Designing a minibinder against CEBPZOS

The target is the protein CEBPZOS from Neoptera, or possibly one domain of it. Its binding site is mostly helical, a stretch of aromatic and other hydrophobic side chains interspersed with charged and polar ones.

Target sequence: MLPKTPKPAIWRFIKGSAKTLFVLEAVCFAASYGVYYRMNTNREFRQHINENYPFLLDYYYKIGEIVGDSKARQTDANYWSALKKSD

The starting minibinder, 90 residues long: SEAEEILEEIIETLEELLERAKKLSPETVEIVETLINTVKTGLNIVRGLPELPEGPKMDEAFASFIVYHISRDVGIVIFIIEEDEEALNN

Predicted structure:
Amino acid sequence: MLPKTPKPAIWRFIKGSAKTLFVLEAVCFAASYGVYYRMNTNREFRQHINENYPFLLDYYYKIGEIVGDSKARQTDANYWSALKKSD
Amino acid sequence: SEAEEILEEIIETLEELLERAKKLSPETVEIVETLINTVKTGLNIVRGLPELPEGPKMDEAFASFIVYHISRDVGIVIFIIEEDEEALNN
């Protein structure tokens, strides 16, 4: 028996969009984890991001400050400054 | 961890919702299965966070971000299932 009120095409679009959203989120979670892992473990990678995409590094540091790790910005800045002053 | 426990409970809930979806349509089953896979991806990530070696301690913020988005997705799935069930009953 057909449904009493067949759903319009927009309902199928909504369902397809939900599935697409879930797949994109899985991809975004995986990509974000890779970037986050690199940022957490590799100061030279953070330096590269600071030079090319400073808004990302700023966002990364702000998240750290929210969870109570407010020293990362200064620690990286001190390290990079010391590197430039060494001859 | 708390995020890990939440995601594990969400998987159990989604598996119950999957049984409801099987009574509805293959399309709805695919939607629920897709979210289950997304949640499992998030759970694997959350399980890996405590072992990150160095850098700012952002484990809790990232885990909370994952939990937030997945919780919204569960709401979307519940909405879809309830609407499909209502259509079948009418």

Each mutant is compared with its parent, the best design so far, and every substitution is in the binder. All structures and outcomes come from a prediction model, not from measurement.

1. What do L35Y, L52F and R72Q do together? In the parent, Leu35 rests on target Phe22, Leu52 on target Tyr36 and Tyr37, and Arg72 forms a salt bridge with target Glu25. The predicted effect is negative. The mutant cannot be placed reliably on the target, so crowding and a lost charge pair are only possible explanations.

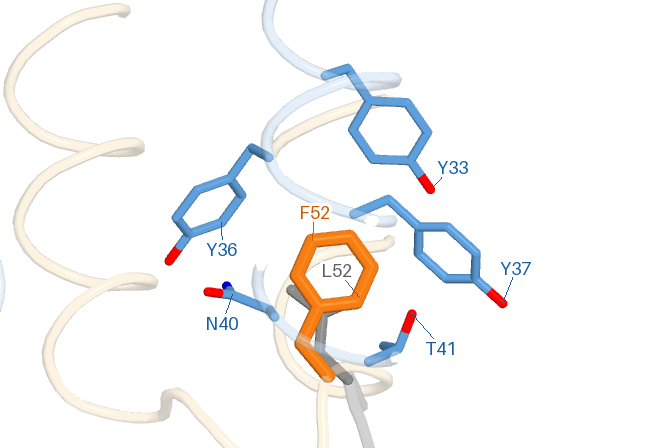
L52F near target Tyr36 and Tyr37, with the old side chain gray, the new one orange and target residues blue. Here and below, any dashes link polar atoms that lie close in one sampled model; the text follows the consensus of the predictions, so the two can differ.

2. How does the binder respond to V77Y and F79L? Both sit in its third helix, where Val77 meets target Phe22 and Phe79 meets target Trp11. Predicted affinity decreases sharply. No dependable binding arrangement emerges; tyrosine may be too large for its space, or leucine a poor replacement for the ring.

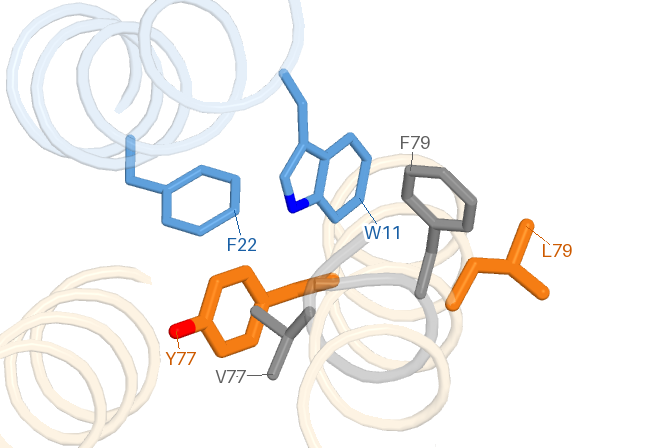
V77Y and F79L with target Trp11 and Phe22.

3. What about E30V and I45L, in the second helix? Binder Glu30 pairs with target Lys19, while Ile45 lies against target Phe29 and Tyr33. The pair is predicted to be harmless but no improvement, so the parent stays. Leu45 keeps both aromatic partners and Val30 only grazes the lysine, suggesting that this salt bridge is dispensable.

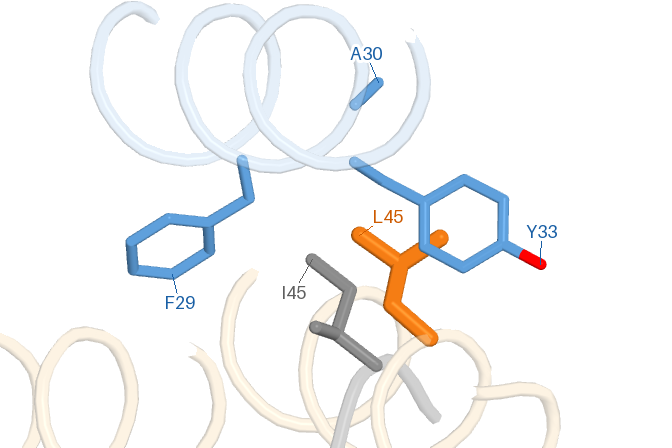
I45L with target Phe29, Ala30 and Tyr33.

4. What follows when E54K and E83L replace two acids? Binder Glu54, in a loop, brushes target Asn40, and Glu83 pairs with target Lys7 while touching Trp11. Predicted affinity is essentially unchanged, and neither substitution is kept. Lys54 finds no lasting partner, and Leu83 retains the tryptophan contact. A new salt bridge from binder Glu27 to target Lys15 may offset the losses.

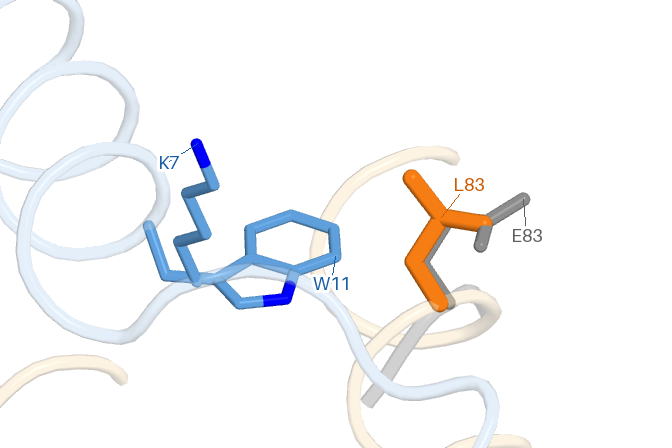
E83L with target Lys7 and Trp11.

5. How do L49V and D73T fare? The binder's loop residue Leu49 leans on target Tyr33 and Tyr36, and Asp73 touches target Phe22 near the like-charged Glu25. The combination is predicted to weaken binding. The modelled complex is too uncertain to read, though valine's shorter reach could outweigh any relief of charge repulsion.

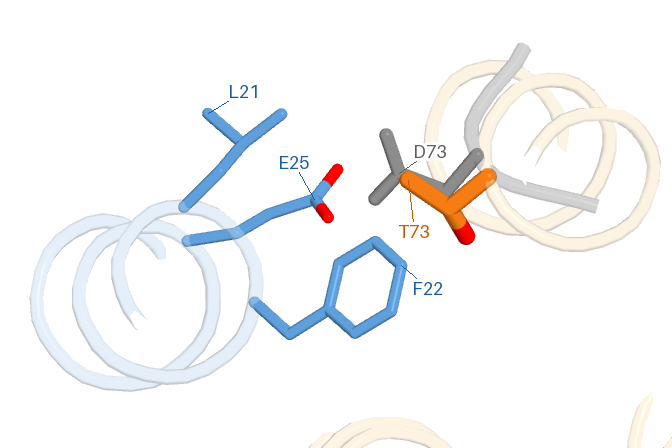
D73T with target Leu21, Phe22 and Glu25.

6. What comes of I31V and G55S? Binder Ile31 sits against target Lys15 and Phe22, while Gly55, in the loop, skims target Asn40 and Arg46. The result is a large predicted gain, and this mutant becomes the parent. Val31 contacts target Lys15 and Lys19. Ser55 hydrogen-bonds to target Asp69, and the backbones of binder residues 54 and 55 bond to target Asn40. A better-anchored loop is a plausible cause, although the smaller valine may also contribute.

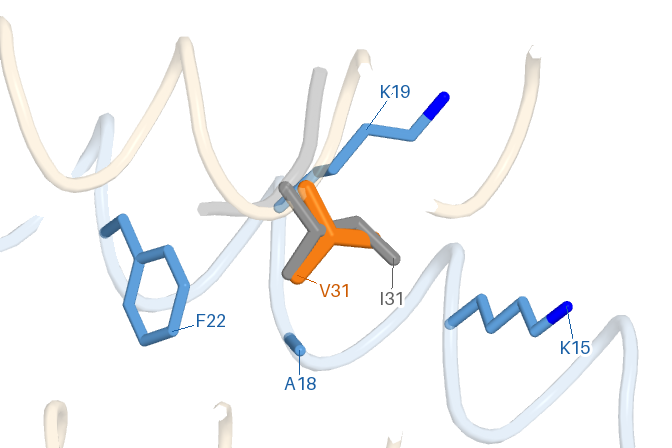
I31V with target Lys15, Ala18, Lys19 and Phe22.

7. What happens with T34W and I45L? Binder Thr34 lies against target Lys19 and Phe22, and Ile45 against target Phe29 and Tyr33. The predicted effect is strongly negative. Trp34 trades target Phe22 for Val23, and binder Leu49 and Asp59 lose contacts with target Tyr36. Leu45 keeps its partners and was tolerated in mutant 3, so suspicion falls on the bulky tryptophan.

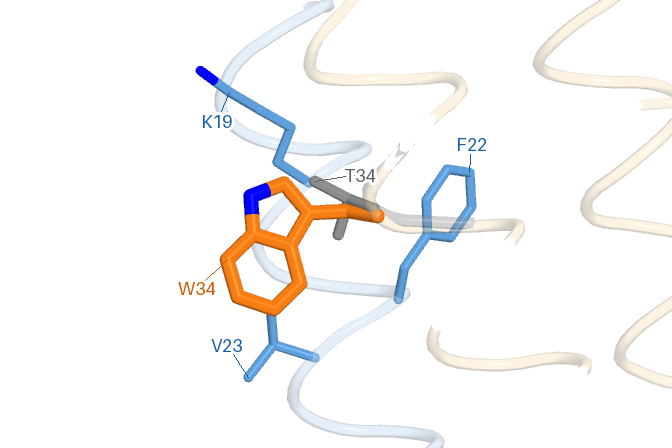
T34W with target Lys19, Phe22 and Val23.

8. What do K57G, D59N and A61L do at the start of the third helix? Binder Lys57 touches target Val67 and Gly68, Asp59 hydrogen-bonds to target Tyr36 and Asn40, and Ala61 just reaches target Val67. A large predicted loss follows. Leu61 settles on that valine, but Gly57 hardly meets it, and Asn59 bonds only to the tyrosine. The binder's loop also loses contacts, perhaps because a flexible glycine loosens the adjoining helix.

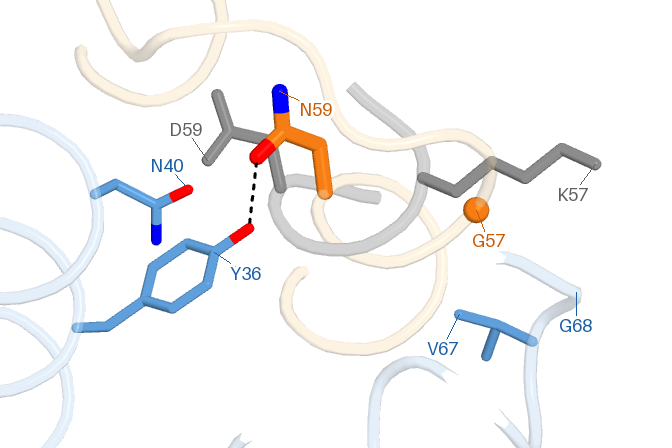
D59N and K57G with target Tyr36, Asn40, Val67 and Gly68.

9. How do T38Y and D73R affect the middle of the site? Binder Thr38 hydrogen-bonds to the backbone of target Phe22 and touches Ala26; Asp73 rests on that phenylalanine near target Glu25. Predicted affinity decreases. Both new residues engage the glutamate, Tyr38 by a hydrogen bond and Arg73 by a salt bridge, yet binder Leu49 and Asp59 lose contacts with target Tyr36. The larger side chains may gain locally while shifting the fit elsewhere.

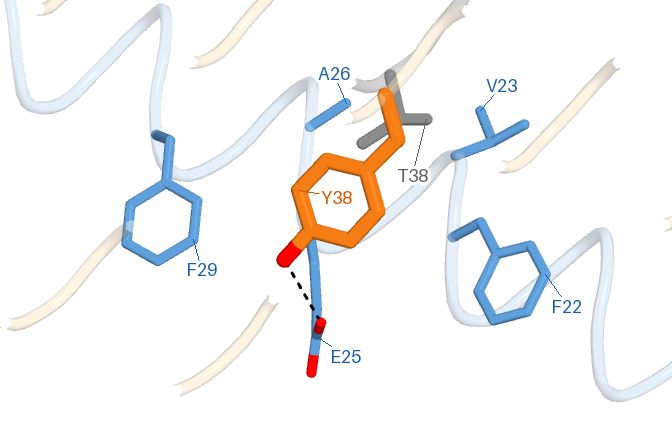
T38Y with target Phe22, Glu25, Ala26 and Phe29.

10. What about I45L, P50V and I70L? Binder Ile45 and Ile70 share target Phe29, the former also touching Tyr33, and Pro50 rests on target Tyr37 and Thr41. The set is predicted to be very harmful. Both leucines preserve their contacts, but Val50 has no stable partner and binder Glu54 lets go of target Asn40. Proline's rigidity may be what holds this loop in position.

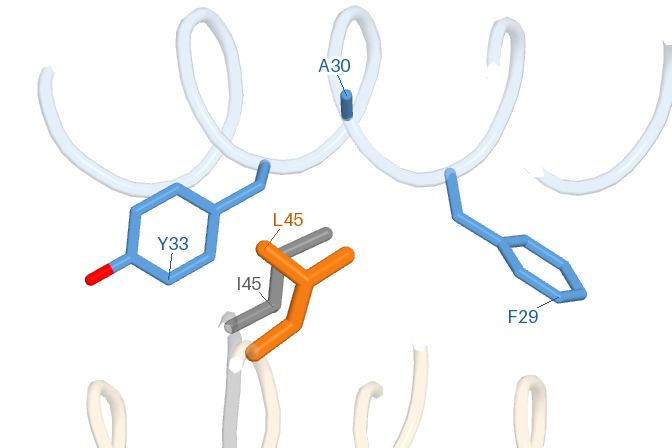
I45L with target Phe29, Ala30 and Tyr33.

11. Where do T41V, D59N and S71E lead? The binder's own Thr41 touches target Ala26, Asp59 bonds to target Tyr36 and Asn40, and Ser71 has no regular target partner. They bring a predicted loss. Val41 makes only glancing contact, Asn59 keeps its bonds to the tyrosine, and Glu71 stays unengaged. Binder Pro50 parts from target Tyr37 and Thr41, which may matter, but no single substitution can be blamed.

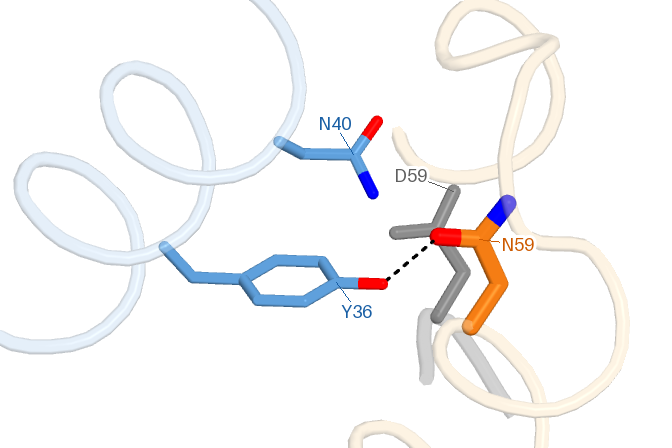
D59N with target Tyr36 and Asn40.

12. What if D59N comes with I36R and L52M instead? Binder Asp59 has the same partners, Ile36 makes no consistent target contact, and Leu52 only brushes target Thr41. This combination is predicted to strengthen binding, and it becomes the parent. Asn59 bonds to target Tyr36, and binder Glu54 adds a backbone hydrogen bond to target Asn40. Neither Arg36 nor Met52 steadily touches the target, and D59N also appeared in mutants with predicted losses, so the contacts leave the gain largely unexplained.

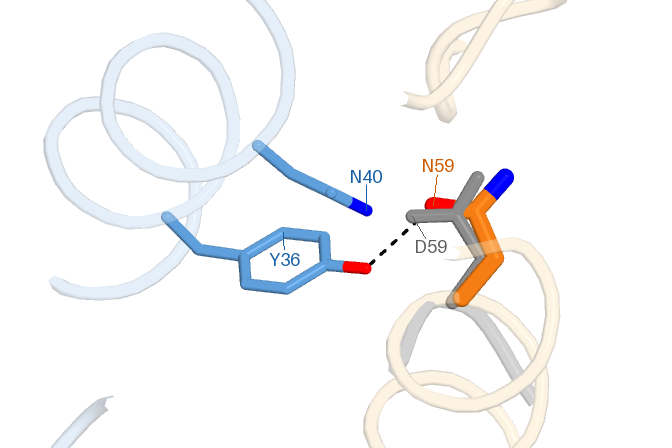
D59N beside target Tyr36 and Asn40.

13. What is the effect of L35M and F65K? Binder Leu35 contacts target Phe22, and Phe65 contacts target Phe29. Binding is predicted to weaken greatly. Met35 still reaches its phenylalanine, whereas Lys65 holds on to nothing in the target. Replacing a ring with a charge in a hydrophobic patch is the likelier cause.

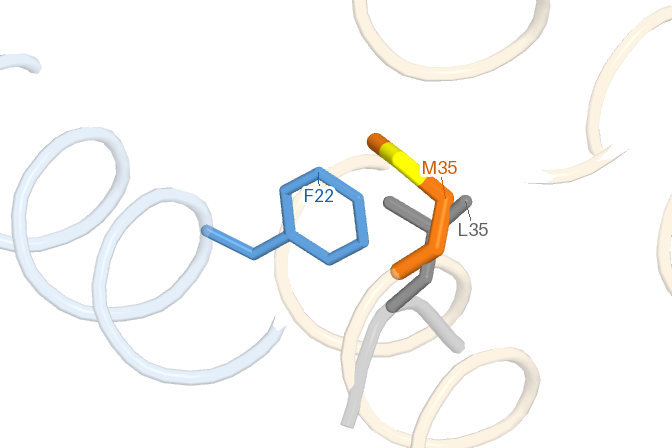
L35M with target Phe22.

14. How do T34Y, P50S and D84M play out? Binder Thr34 touches target Lys19 and Phe22, Pro50 meets target Tyr37 and Thr41, and Asp84 hydrogen-bonds to target Trp11 and pairs with Lys15. They are predicted to be harmful. Tyr34 adds target Val23, but Met84 offers only nonpolar contact, Ser50 disengages, and binder Glu54 loses its backbone bonds to target Asn40. As in mutant 10, removing the proline may unsettle the loop.

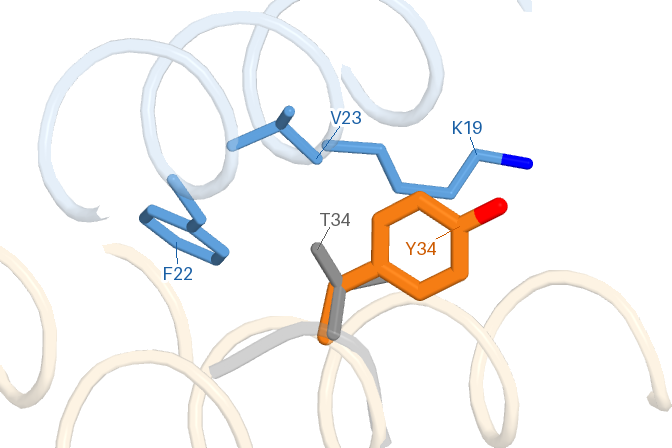
T34Y with target Lys19, Phe22 and Val23.

15. What do the hydrophobic swaps F62M and I70L do? Binder Phe62 nestles among target Ser32, Tyr33 and Tyr36, and Ile70 touches target Phe29. Predicted affinity decreases steeply. Leu70 keeps its contact, but Met62 misses target Tyr33, and binder Thr38 and His69 come away from target Phe29. A flexible methionine probably fills this space less well than a flat ring.

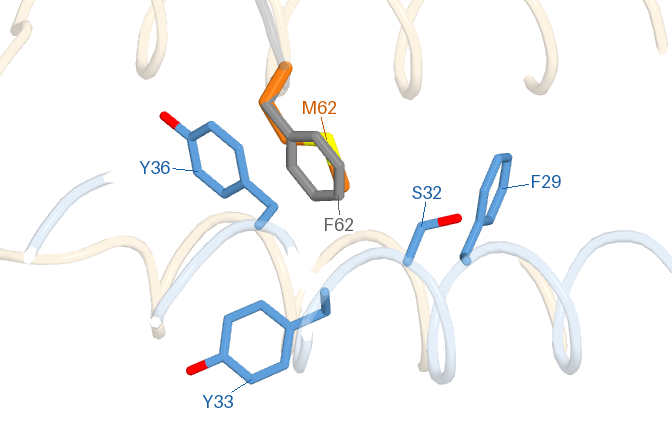
F62M with target Phe29, Ser32, Tyr33 and Tyr36.

16. What results from L35Y and E83K? In the parent, Leu35 touches target Phe22 and Glu83 touches target Trp11. The predicted effect is negative. Both replacements keep those partners, but the binder's loop rearranges, with Met52 gaining contacts and Pro50 losing them. Tyrosine's bulk or a positive charge near target Lys7 could be responsible; the contacts do not settle it.

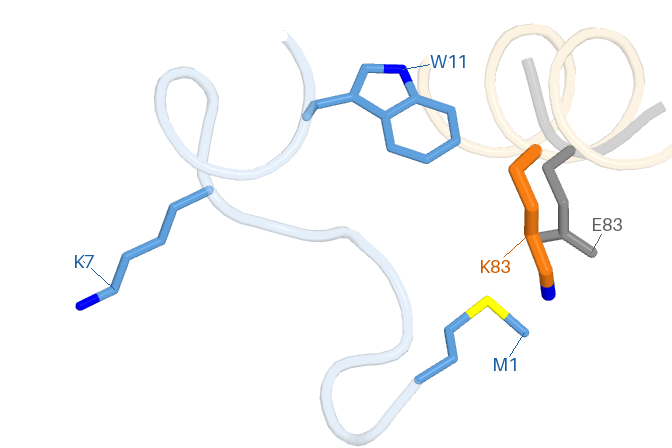
E83K with target Met1, Lys7 and Trp11.

The best design overall is mutant 12, which carries I31V, I36R, L52M, G55S and D59N. It shows a large predicted gain over the start, and its interface is modelled with confidence.

Final sequence: SEAEEILEEIIETLEELLERAKKLSPETVEVVETLRNTVKTGLNIVRGLPEMPESPKMNEAFASFIVYHISRDVGIVIFIIEEDEEALNN

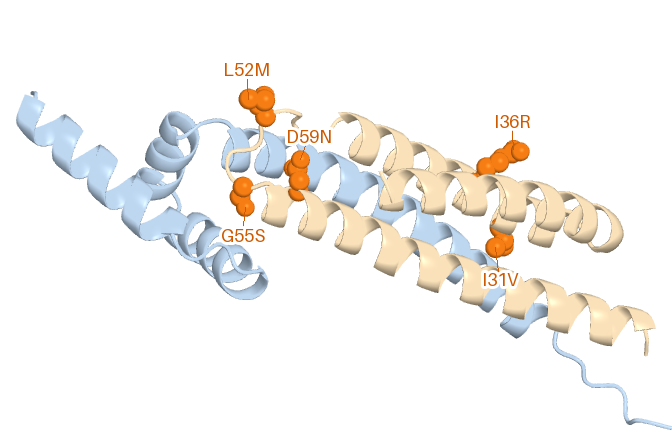
The final complex, with the target pale blue, the binder pale orange and side chains that differ from the start as orange spheres.

What does this target want from a binder? The predictions favor a hydrophobic face fitted to its aromatic residues: binder Leu35 and Val77 against target Phe22, binder Ile45, Phe65, Ile66 and Ile70 around target Phe29, and binder Leu49 and Phe62 against target Tyr33 and Tyr36. Rings appear preferable at binder positions 62 and 65, and compact side chains at 31, 34 and 38.

They also favor a well-anchored binder loop, with Pro50 on target Tyr37 and Thr41, backbone hydrogen bonds to target Asn40, and a small polar Ser55 reaching target Asp69. Binder Arg72 and Asp84 complement the charges of target Glu25 and Lys15, while the salt bridges from binder positions 30 and 83 seem optional.

Because substitutions always came in groups, these preferences are inferences. On balance, the predictions favor avoiding bulky aromatics at binder positions 34, 35, 38 and 77, a charge at 65, glycine at 57, and the loss of Pro50.